# Antibody variants against proteic killer suppression protein

The target was proteic killer suppression protein from Actinomycetes: MDVGYKDNKLEKLCTNQREMQRKRPDIQKKLRLRINALRAAETLGDLVADDPGGAWHDLHGKRAGTWAGELSGNWRLLVEPTPNALSAVDATVVDIEDYH

The starting antibody Fv had heavy (HC) and light (LC) chains, each numbered sequentially: VH: QVQLQQSGPRLVRPSQTLSLTCAISGDSIDDSDYLWSWIRQSPSRGLEWLGRTIVFYFGKNYYAVSVKSRITVNPDTSRNQFTLQLNSVTPEDTALYYCAREVNLIRFYHAFDYWGQGTLVTVSS VL: QSALTQPASVSGSPGQSITISCTGTSSDVGYRNYVSWYQQHPDKAPKVLLYDVSKRPSGVSSRFSGSKSGNTASLTISGLQAEDQADYHCSSLTRTRRIVFGGGTKLTVL

This is the structural model for those sequences.
């Protein structure tokens, strides 16, 4: 998929291995895996099928249109596909969230 | 400095399996910023991308459509290398085979930035 | 998958500019800007010249420039030199995340 980022801080964290290790060593390995699975997938549907370690799922309510991938037991990578459909080829990384 | 060193047999009989190995130095095969590809070159078809290995991804875009029924590309993380297996070869599979490091789409950057030395494989009786 | 179309050969004199075309479809060259160019001297592996249509890796001369319009990408070599005599290949990442190459162009410097 074509992967964008909500802001420069998220982009640096998700694309720079040194920044990732410095700021989020707790999730670094899984964050690299999720971002590179996003890049490798043709569509959102292919991502869900072909990256089972991500346990990708859509969110509901006020967060409808956002999908979550696993970074740890508690941490999730939040992305917004465009459009919100399994056929989407574009996604924007919008947050890294603690699911407590 | 990144180097890709190829090895494998140069002569293969029709209907047999072509097997090549690419050893990586100066980088790790499990570096998630890169993908690891096989490309072949022949006078009649020029450069032809065959497929890639990704340690964490097993999608339908792994192999070129033209060879997907006959090809396997496998990582070996313990030896820091990856292999090509092409089954049921014919004389049309005679080509110069390259391994290459493929940059995964980092901010719209995609290229093959390091290439192996090439292995000329001849398929004949 | 579609092969990308390049001229089989081009020629030029030292100091001149030449342009090599690479034509694909809306699913490859026309899909985003995932076009790269490779220079290959005889008996050598290809070497990346340009990526993202027009960007140069470190160590690549500014004599090499690239552009794209619709489904056609172009490589321009200005101030042509004898060492520019080589084969030139275009490549595109496709919408399906597969790779297509052009047939290659032999550049002769006269």

All structures and outcomes described here were computed predictions, untested by experiment.

## Round 1: LC Tyr34Phe/Arg95Lys

LC Tyr34 hydrogen-bonded to target Asp2, while LC Arg95 only grazed target Val89. The double mutation was predicted to weaken binding greatly, and the starting sequence remained the working design. The variant could not be placed reliably on the target. Phenylalanine lacks the hydroxyl that engaged Asp2, a plausible cause, although the lysine may have contributed.

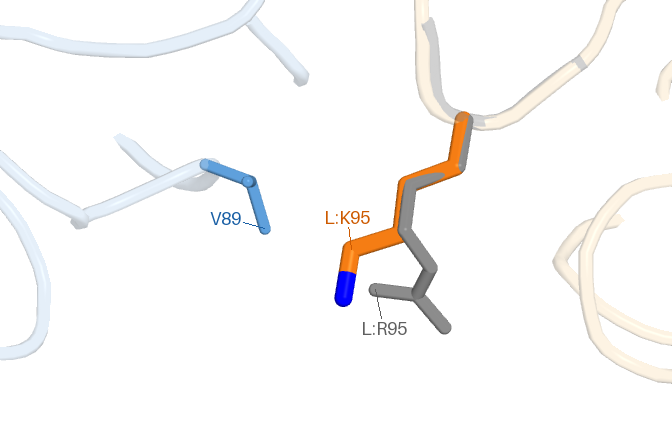
LC Arg95Lys is overlaid on the earlier pose near target Val89, with the old side chain gray, the new one orange and the target blue. These views use one predicted model apiece and draw its polar contacts as dashes; only those that persist from model to model count as bonds in the text.

## Round 2: HC Ser32Gly/Ile106Glu

HC Ser32 formed hydrogen bonds with target Arg32 and Asn36, and HC Ile106 lightly brushed target Arg39. This pair underperformed in silico and was dropped. No dependable binding geometry emerged. Removing the serine hydroxyl may have cost polar contacts with the target helix, but that effect could not be separated from the new charge at HC position 106.

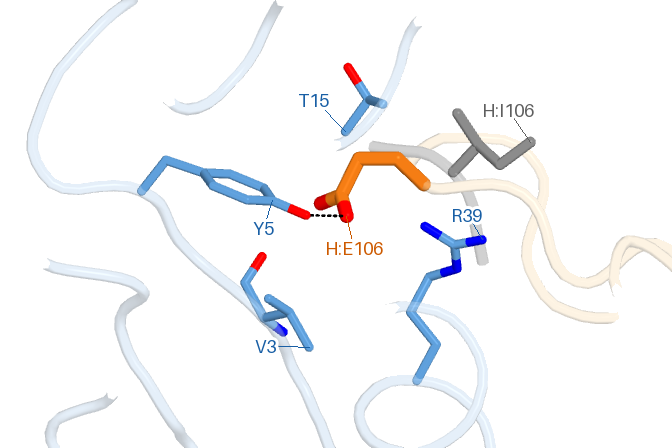
HC Ile106Glu is shown with target Val3, Tyr5, Thr15 and Arg39.

## Round 3: HC Asp31Phe/LC Arg32Tyr

HC Asp31 had no lasting contact with the target, whereas LC Arg32 formed salt bridges with target Asp2 and Asp90. Predicted binding weakened sharply against the working design, and the arrangement of the complex became uncertain. A neutral tyrosine cannot balance those carboxylates, which made the LC mutation the likelier cause, though neither was tested alone.

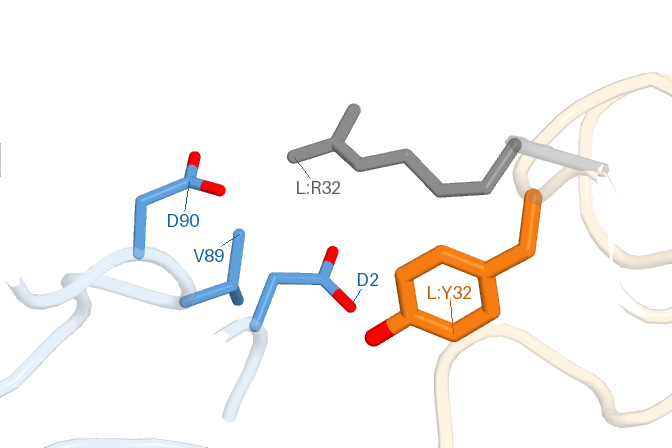
LC Arg32Tyr is overlaid on the earlier pose beside target Asp2, Val89 and Asp90.

## Round 4: HC Tyr57Thr/LC Arg97Asn

HC Tyr57 made glancing contact with target Ala37 and Asp50. LC Arg97 lay against target Met1 and Glu42 and hydrogen-bonded to the Met1 backbone. The variant underperformed badly in silico and was set aside, with no trustworthy model of its interface. Both replacements were shorter, so either might have failed to reach its former partners.

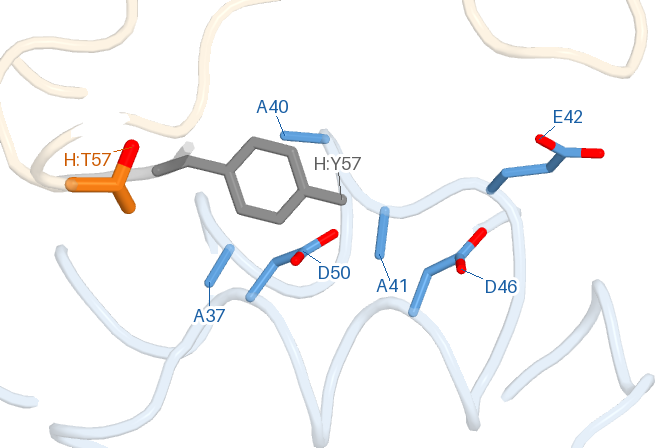
HC Tyr57Thr is overlaid on the earlier pose near target Ala37, Ala40, Asp46 and Asp50.

## Round 5: HC Arg107Gly/LC Arg32Lys

HC Arg107 had no consistent partner on the target, and LC Arg32 paired with target Asp2 and Asp90. Together the mutations were predicted to strengthen binding, and both entered the working design.

HC Gly107 just reached target Thr15 and Arg39. LC Lys32 kept the positive charge and rested against Asp2, though without salt bridges in this model. Elsewhere, HC Tyr57 gained a hydrogen bond to the backbone of target Ala41, while HC Phe58 bonded backbone to backbone with target Asp50 and leaned on Pro52. Glycine may have let the third HC loop settle better near the positive Arg39, but its contribution was not isolated.

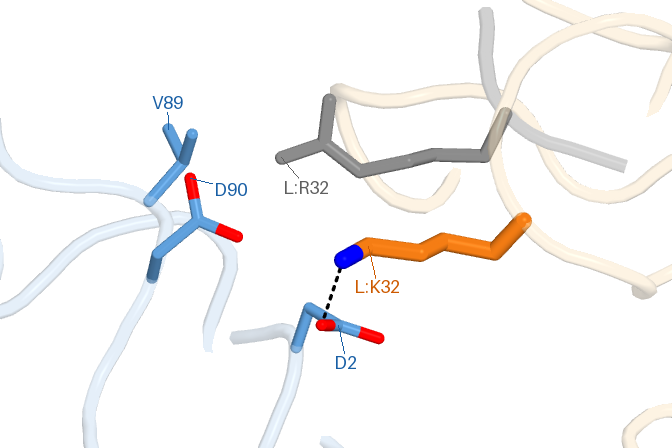
LC Arg32Lys is shown with target Asp2, Val89 and Asp90.

## Round 6: HC Phe58Ile/Phe108Ser

HC Phe58 held its new contacts with target Asp50 and Pro52, while HC Phe108 made no persistent contact. The variant outperformed the working design in silico and replaced it.

HC Ile58 nestled against target Ala37 and Asp50, and HC Ser108 formed a backbone hydrogen bond to target Arg39, although HC Tyr57 lost its hold on target Ala41. Shedding a bulky ring may have allowed the loop backbone to approach Arg39, though either mutation could have supplied the gain.

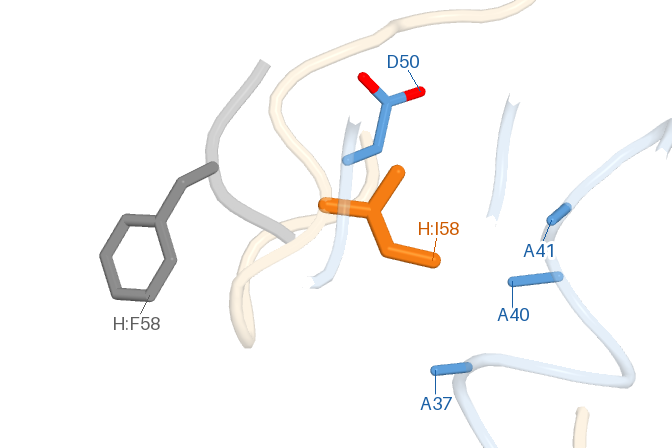
HC Phe58Ile is shown near target Ala37, Ala40, Ala41 and Asp50, with the old binder overlaid on the new pose.

## Round 7: HC Gly107Arg/LC Tyr34Phe

HC Gly107 now skimmed target Thr15, and LC Tyr34 still hydrogen-bonded to target Asp2. Much weaker binding was predicted, so neither mutation was kept. The complex had no well-defined arrangement. As in round 1, a large loss accompanied removal of the tyrosine hydroxyl, suggesting that its bond mattered, although the restored arginine could also have crowded the HC loop.

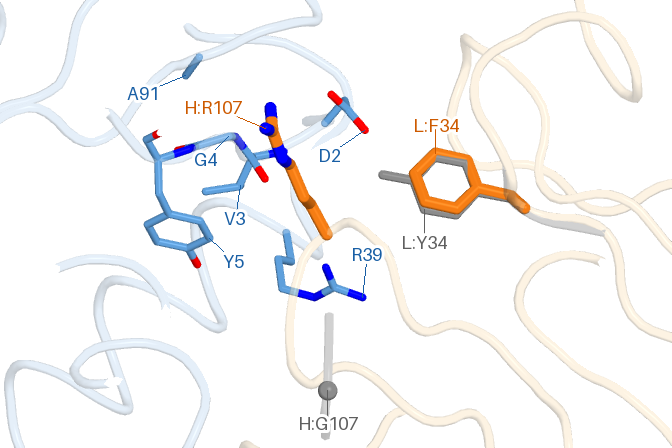
HC Gly107Arg/LC Tyr34Phe is overlaid on the earlier pose near target Asp2, Val3, Tyr5 and Arg39.

## Round 8: HC Ile58Arg/Ser108Glu

HC Ile58 sat against target Ala37 and Asp50, and the HC Ser108 backbone engaged target Arg39. In silico, the pair underperformed the working design.

HC Arg58 bonded backbone to backbone with Asp50, while HC Glu108 brought a negative charge close to target Asp2. LC Tyr31 and LC Lys32 lost, respectively, a hydrogen bond and a salt bridge to target Asp90, and HC Ile54 parted from target Ala40. Repulsion near Asp2 may have disturbed the neighboring LC contacts, with lost packing at HC position 58 another possible cost.

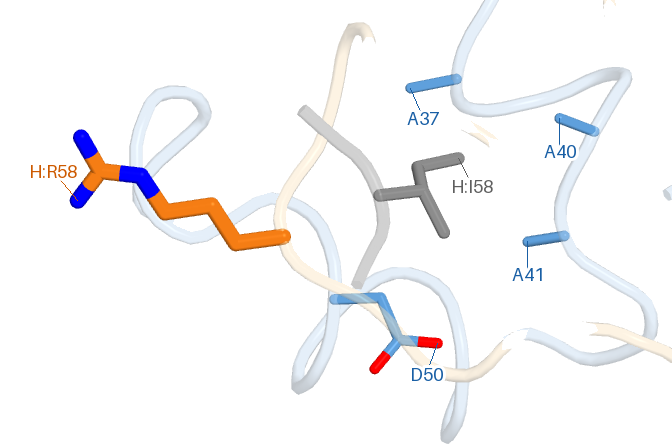
HC Ile58Arg is shown with target Ala37, Ala40, Ala41 and Asp50.

## Round 9: HC Asn104Gln

HC Asn104 hydrogen-bonded to the backbone of target Asn36. Lengthening it by a methylene group was predicted to weaken binding, and asparagine stayed.

HC Gln104 instead lay against target Arg39 and bonded to its backbone. Some contacts appeared elsewhere, including HC Tyr57 with target Ala41, but hydrogen bonds were lost from HC Ser32, Tyr62 and Ser108 to target Asn36, Asp46 and Arg39, respectively. The longer amide apparently shifted a network that depended on precise spacing.

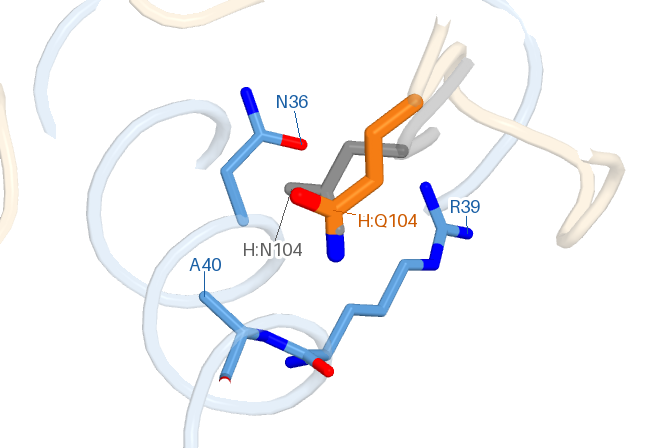
HC Asn104Gln is shown with target Asn36, Arg39 and Ala40.

## Round 10: HC Lys60Asn

HC Lys60 formed a salt bridge with target Asp46 and lay alongside Asp50. This single mutation underperformed the working design by a wide margin in silico, leaving no reliable pose. Asparagine has neither the charge nor the reach of lysine, so it probably left this acidic patch without a suitable partner.

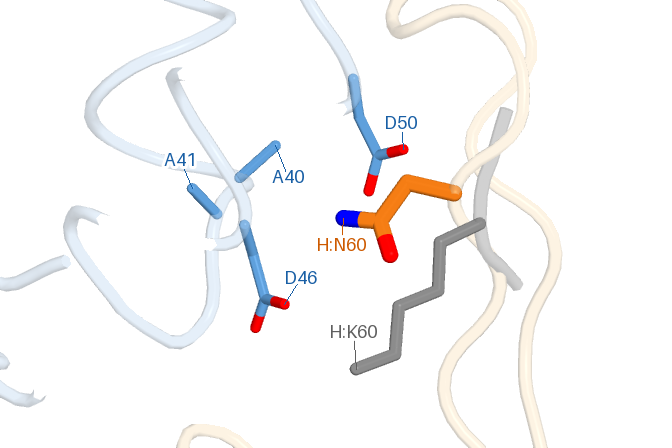
HC Lys60Asn is shown with target Ala40, Ala41, Asp46 and Asp50.

## Round 11: HC Asp31Trp/Asn104Glu

HC Asp31 still lacked a regular partner, while HC Asn104 bonded to the backbone of target Asn36. The combination was predicted to weaken binding severely and was discarded. Its contacts could not be assigned with confidence. A charged glutamate cannot donate a hydrogen bond as an amide does, which offered one explanation; the bulk of tryptophan offered another.

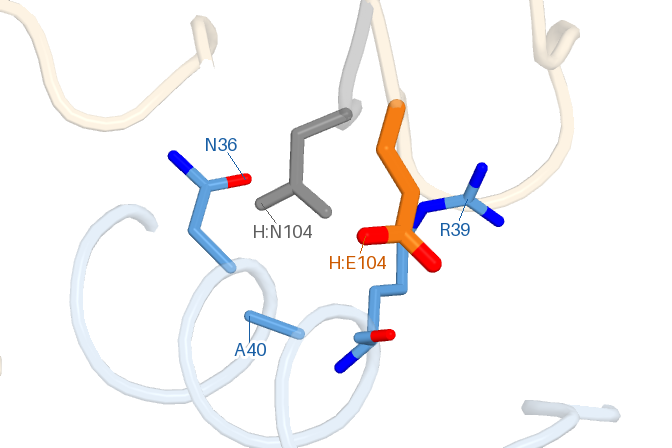
HC Asn104Glu is overlaid on the earlier pose beside target Asn36, Arg39 and Ala40.

## Round 12: HC Leu105Ile

In the working design, HC Leu105 made only marginal contact with target Arg32, Asn36 and Arg39. Its isomer underperformed in silico and was not retained. HC Ile105 formed a backbone hydrogen bond to Arg39, so the contacts did not explain the loss. Branching closer to the backbone may have restricted the shape of the loop.

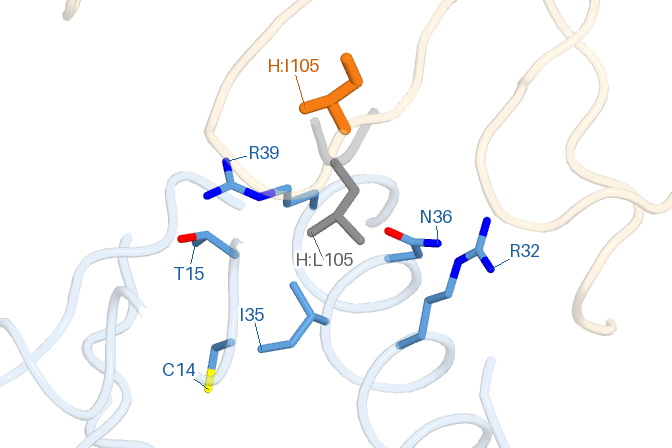
HC Leu105Ile is shown with target Thr15, Arg32, Ile35, Asn36 and Arg39.

## Round 13: HC Phe56Leu

The ring of HC Phe56 rested on Asn36 and Ala37 of the target helix. With leucine, predicted binding weakened greatly, so phenylalanine remained. HC Leu56 still met Ala37 but no longer covered Asn36. Hydrophobicity alone seemed insufficient here, probably because a broad, flat ring fitted the helix surface better than a smaller, branched chain.

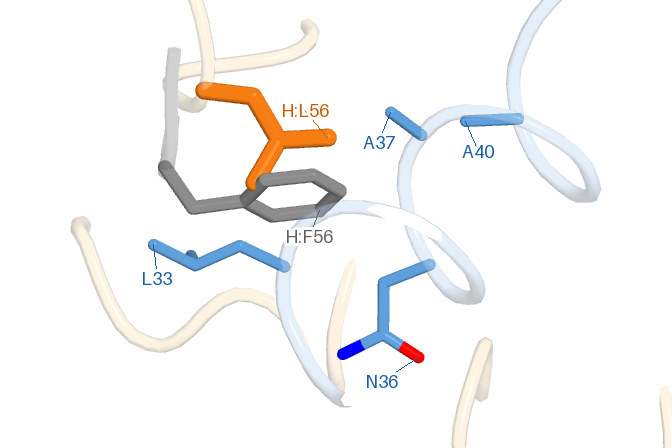
HC Phe56Leu is shown with target Leu33, Asn36, Ala37 and Ala40.

## Round 14: LC Lys32Asn/Thr96Tyr

By this stage LC Lys32 formed salt bridges with target Asp2 and Asp90, and LC Thr96 abutted target Glu42. The variant heavily underperformed the working design in silico, and its placement was uncertain. Read with rounds 3 and 5, this suggested a need for positive charge at LC position 32, although the large tyrosine might also have crowded Glu42.

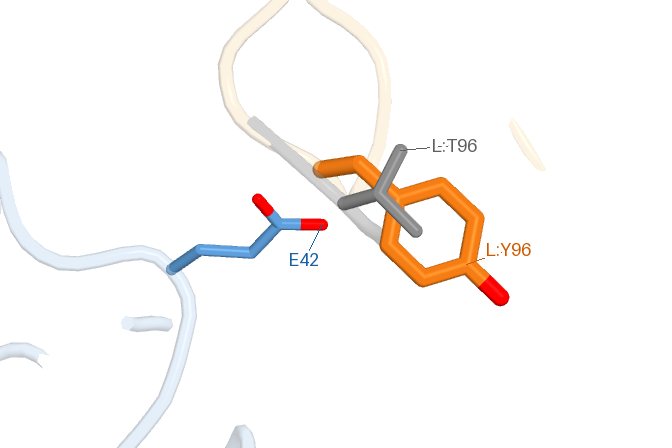
LC Thr96Tyr is shown with target Glu42.

## Round 15: LC Tyr31His/Arg97Trp

LC Tyr31 hydrogen-bonded to target Asp90. LC Arg97 lay against target Met1 and Glu42 and bonded to the backbone of target Arg39, despite their like charges. A steep weakening of binding was predicted, and the working design stood. No credible pose was available to explain it. Histidine may have fallen short of Asp90, or rigid tryptophan may have fitted poorly where a flexible cation had been.

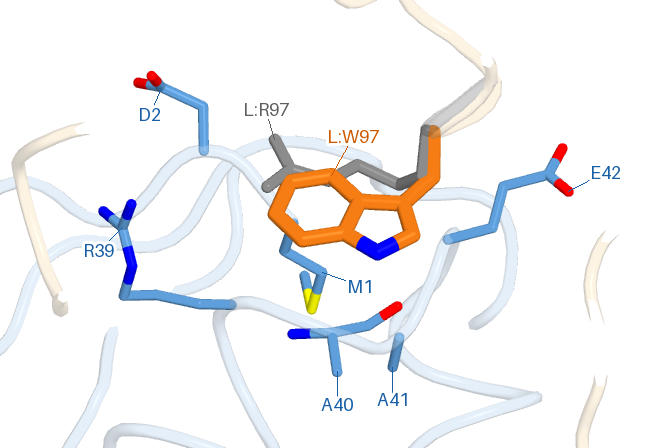
LC Arg97Trp is overlaid on the earlier pose near target Met1, Asp2, Arg39 and Glu42.

## Round 16: HC Asn104Glu

HC Asn104, the partner of the target Asn36 backbone, was now changed to glutamate alone. The mutant underperformed drastically in silico and was rejected, again without a dependable pose. Glutamate was therefore sufficient for a large loss without the tryptophan of round 11. Any attraction to nearby target Arg39 apparently could not make up for losing a short hydrogen-bond donor.

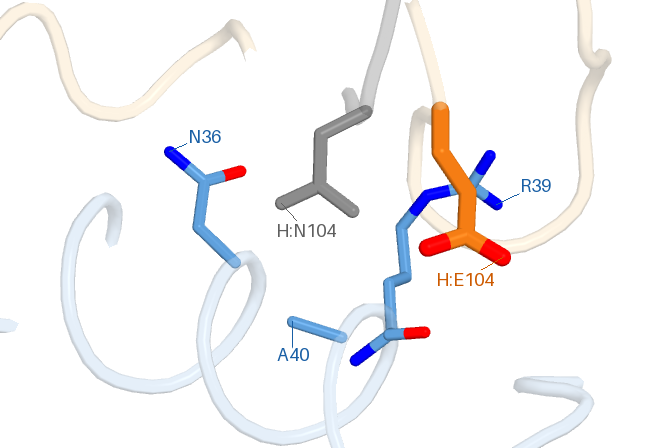
HC Asn104Glu is superimposed on the earlier pose with target Asn36, Arg39 and Ala40.

## Round 17: HC Ile106Ala

HC Ile106 had no sustained target contact in the working design. Trimming it to alanine was predicted to strengthen binding greatly, and the mutation was kept. HC Ala106 tucked against target Thr15 and Ile35 and formed a backbone hydrogen bond to target Asn36. A methyl group probably fitted where isoleucine could not, drawing the loop closer. The loss with the larger, charged glutamate in round 2 was compatible with this reading.

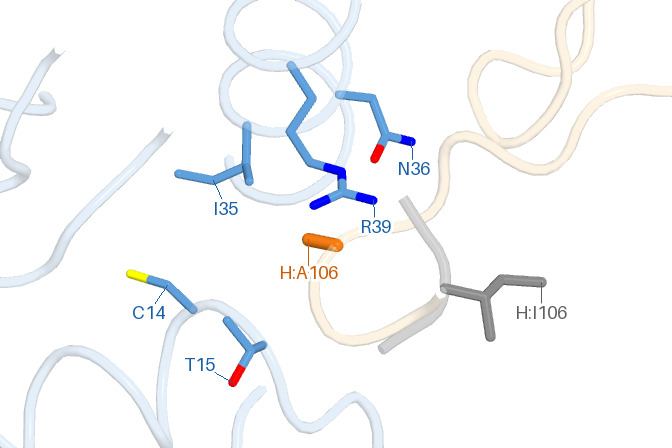
HC Ile106Ala is shown near target Thr15, Ile35, Asn36 and Arg39, with the old binder overlaid on the new pose.

## The final design and what the target favored

The best design carried HC Phe58Ile/Ile106Ala/Arg107Gly/Phe108Ser and LC Arg32Lys. It far outperformed the starting antibody in silico, and its interface was modelled with confidence.

Final sequence: VH: QVQLQQSGPRLVRPSQTLSLTCAISGDSIDDSDYLWSWIRQSPSRGLEWLGRTIVFYIGKNYYAVSVKSRITVNPDTSRNQFTLQLNSVTPEDTALYYCAREVNLAGSYHAFDYWGQGTLVTVSS VL: QSALTQPASVSGSPGQSITISCTGTSSDVGYKNYVSWYQQHPDKAPKVLLYDVSKRPSGVSSRFSGSKSGNTASLTISGLQAEDQADYHCSSLTRTRRIVFGGGTKLTVL

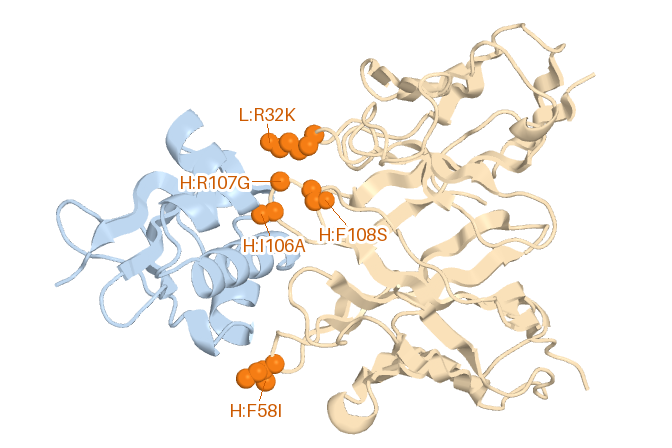
The whole final complex is shown with the target pale blue, the binder pale orange and the side chains that differ from the start as orange spheres.

At the target helix bearing Asn36 and Arg39, the predictions favored an aromatic ring at HC Phe56, a short amide at HC Asn104 and leucine over isoleucine at HC position 105, with HC Ser32 adding hydrogen bonds. Small residues at HC positions 106 to 108 appeared to let the loop backbone engage this helix, though only the alanine was tested alone.

Around the helix, the models favored cations and hydrogen-bond donors facing the target's acids. HC Lys60 opposite target Asp46 had the most direct support. Paired mutations also pointed to a positive LC residue 32 at target Asp2 and Asp90, the LC Tyr34 hydroxyl at Asp2, and LC Arg97 beside target Met1 and Glu42. By these predictions, the changes to avoid were neutralizing those cations, removing that hydroxyl, shrinking HC Phe56, lengthening HC Asn104, and placing bulk or negative charge at HC positions 106 to 108.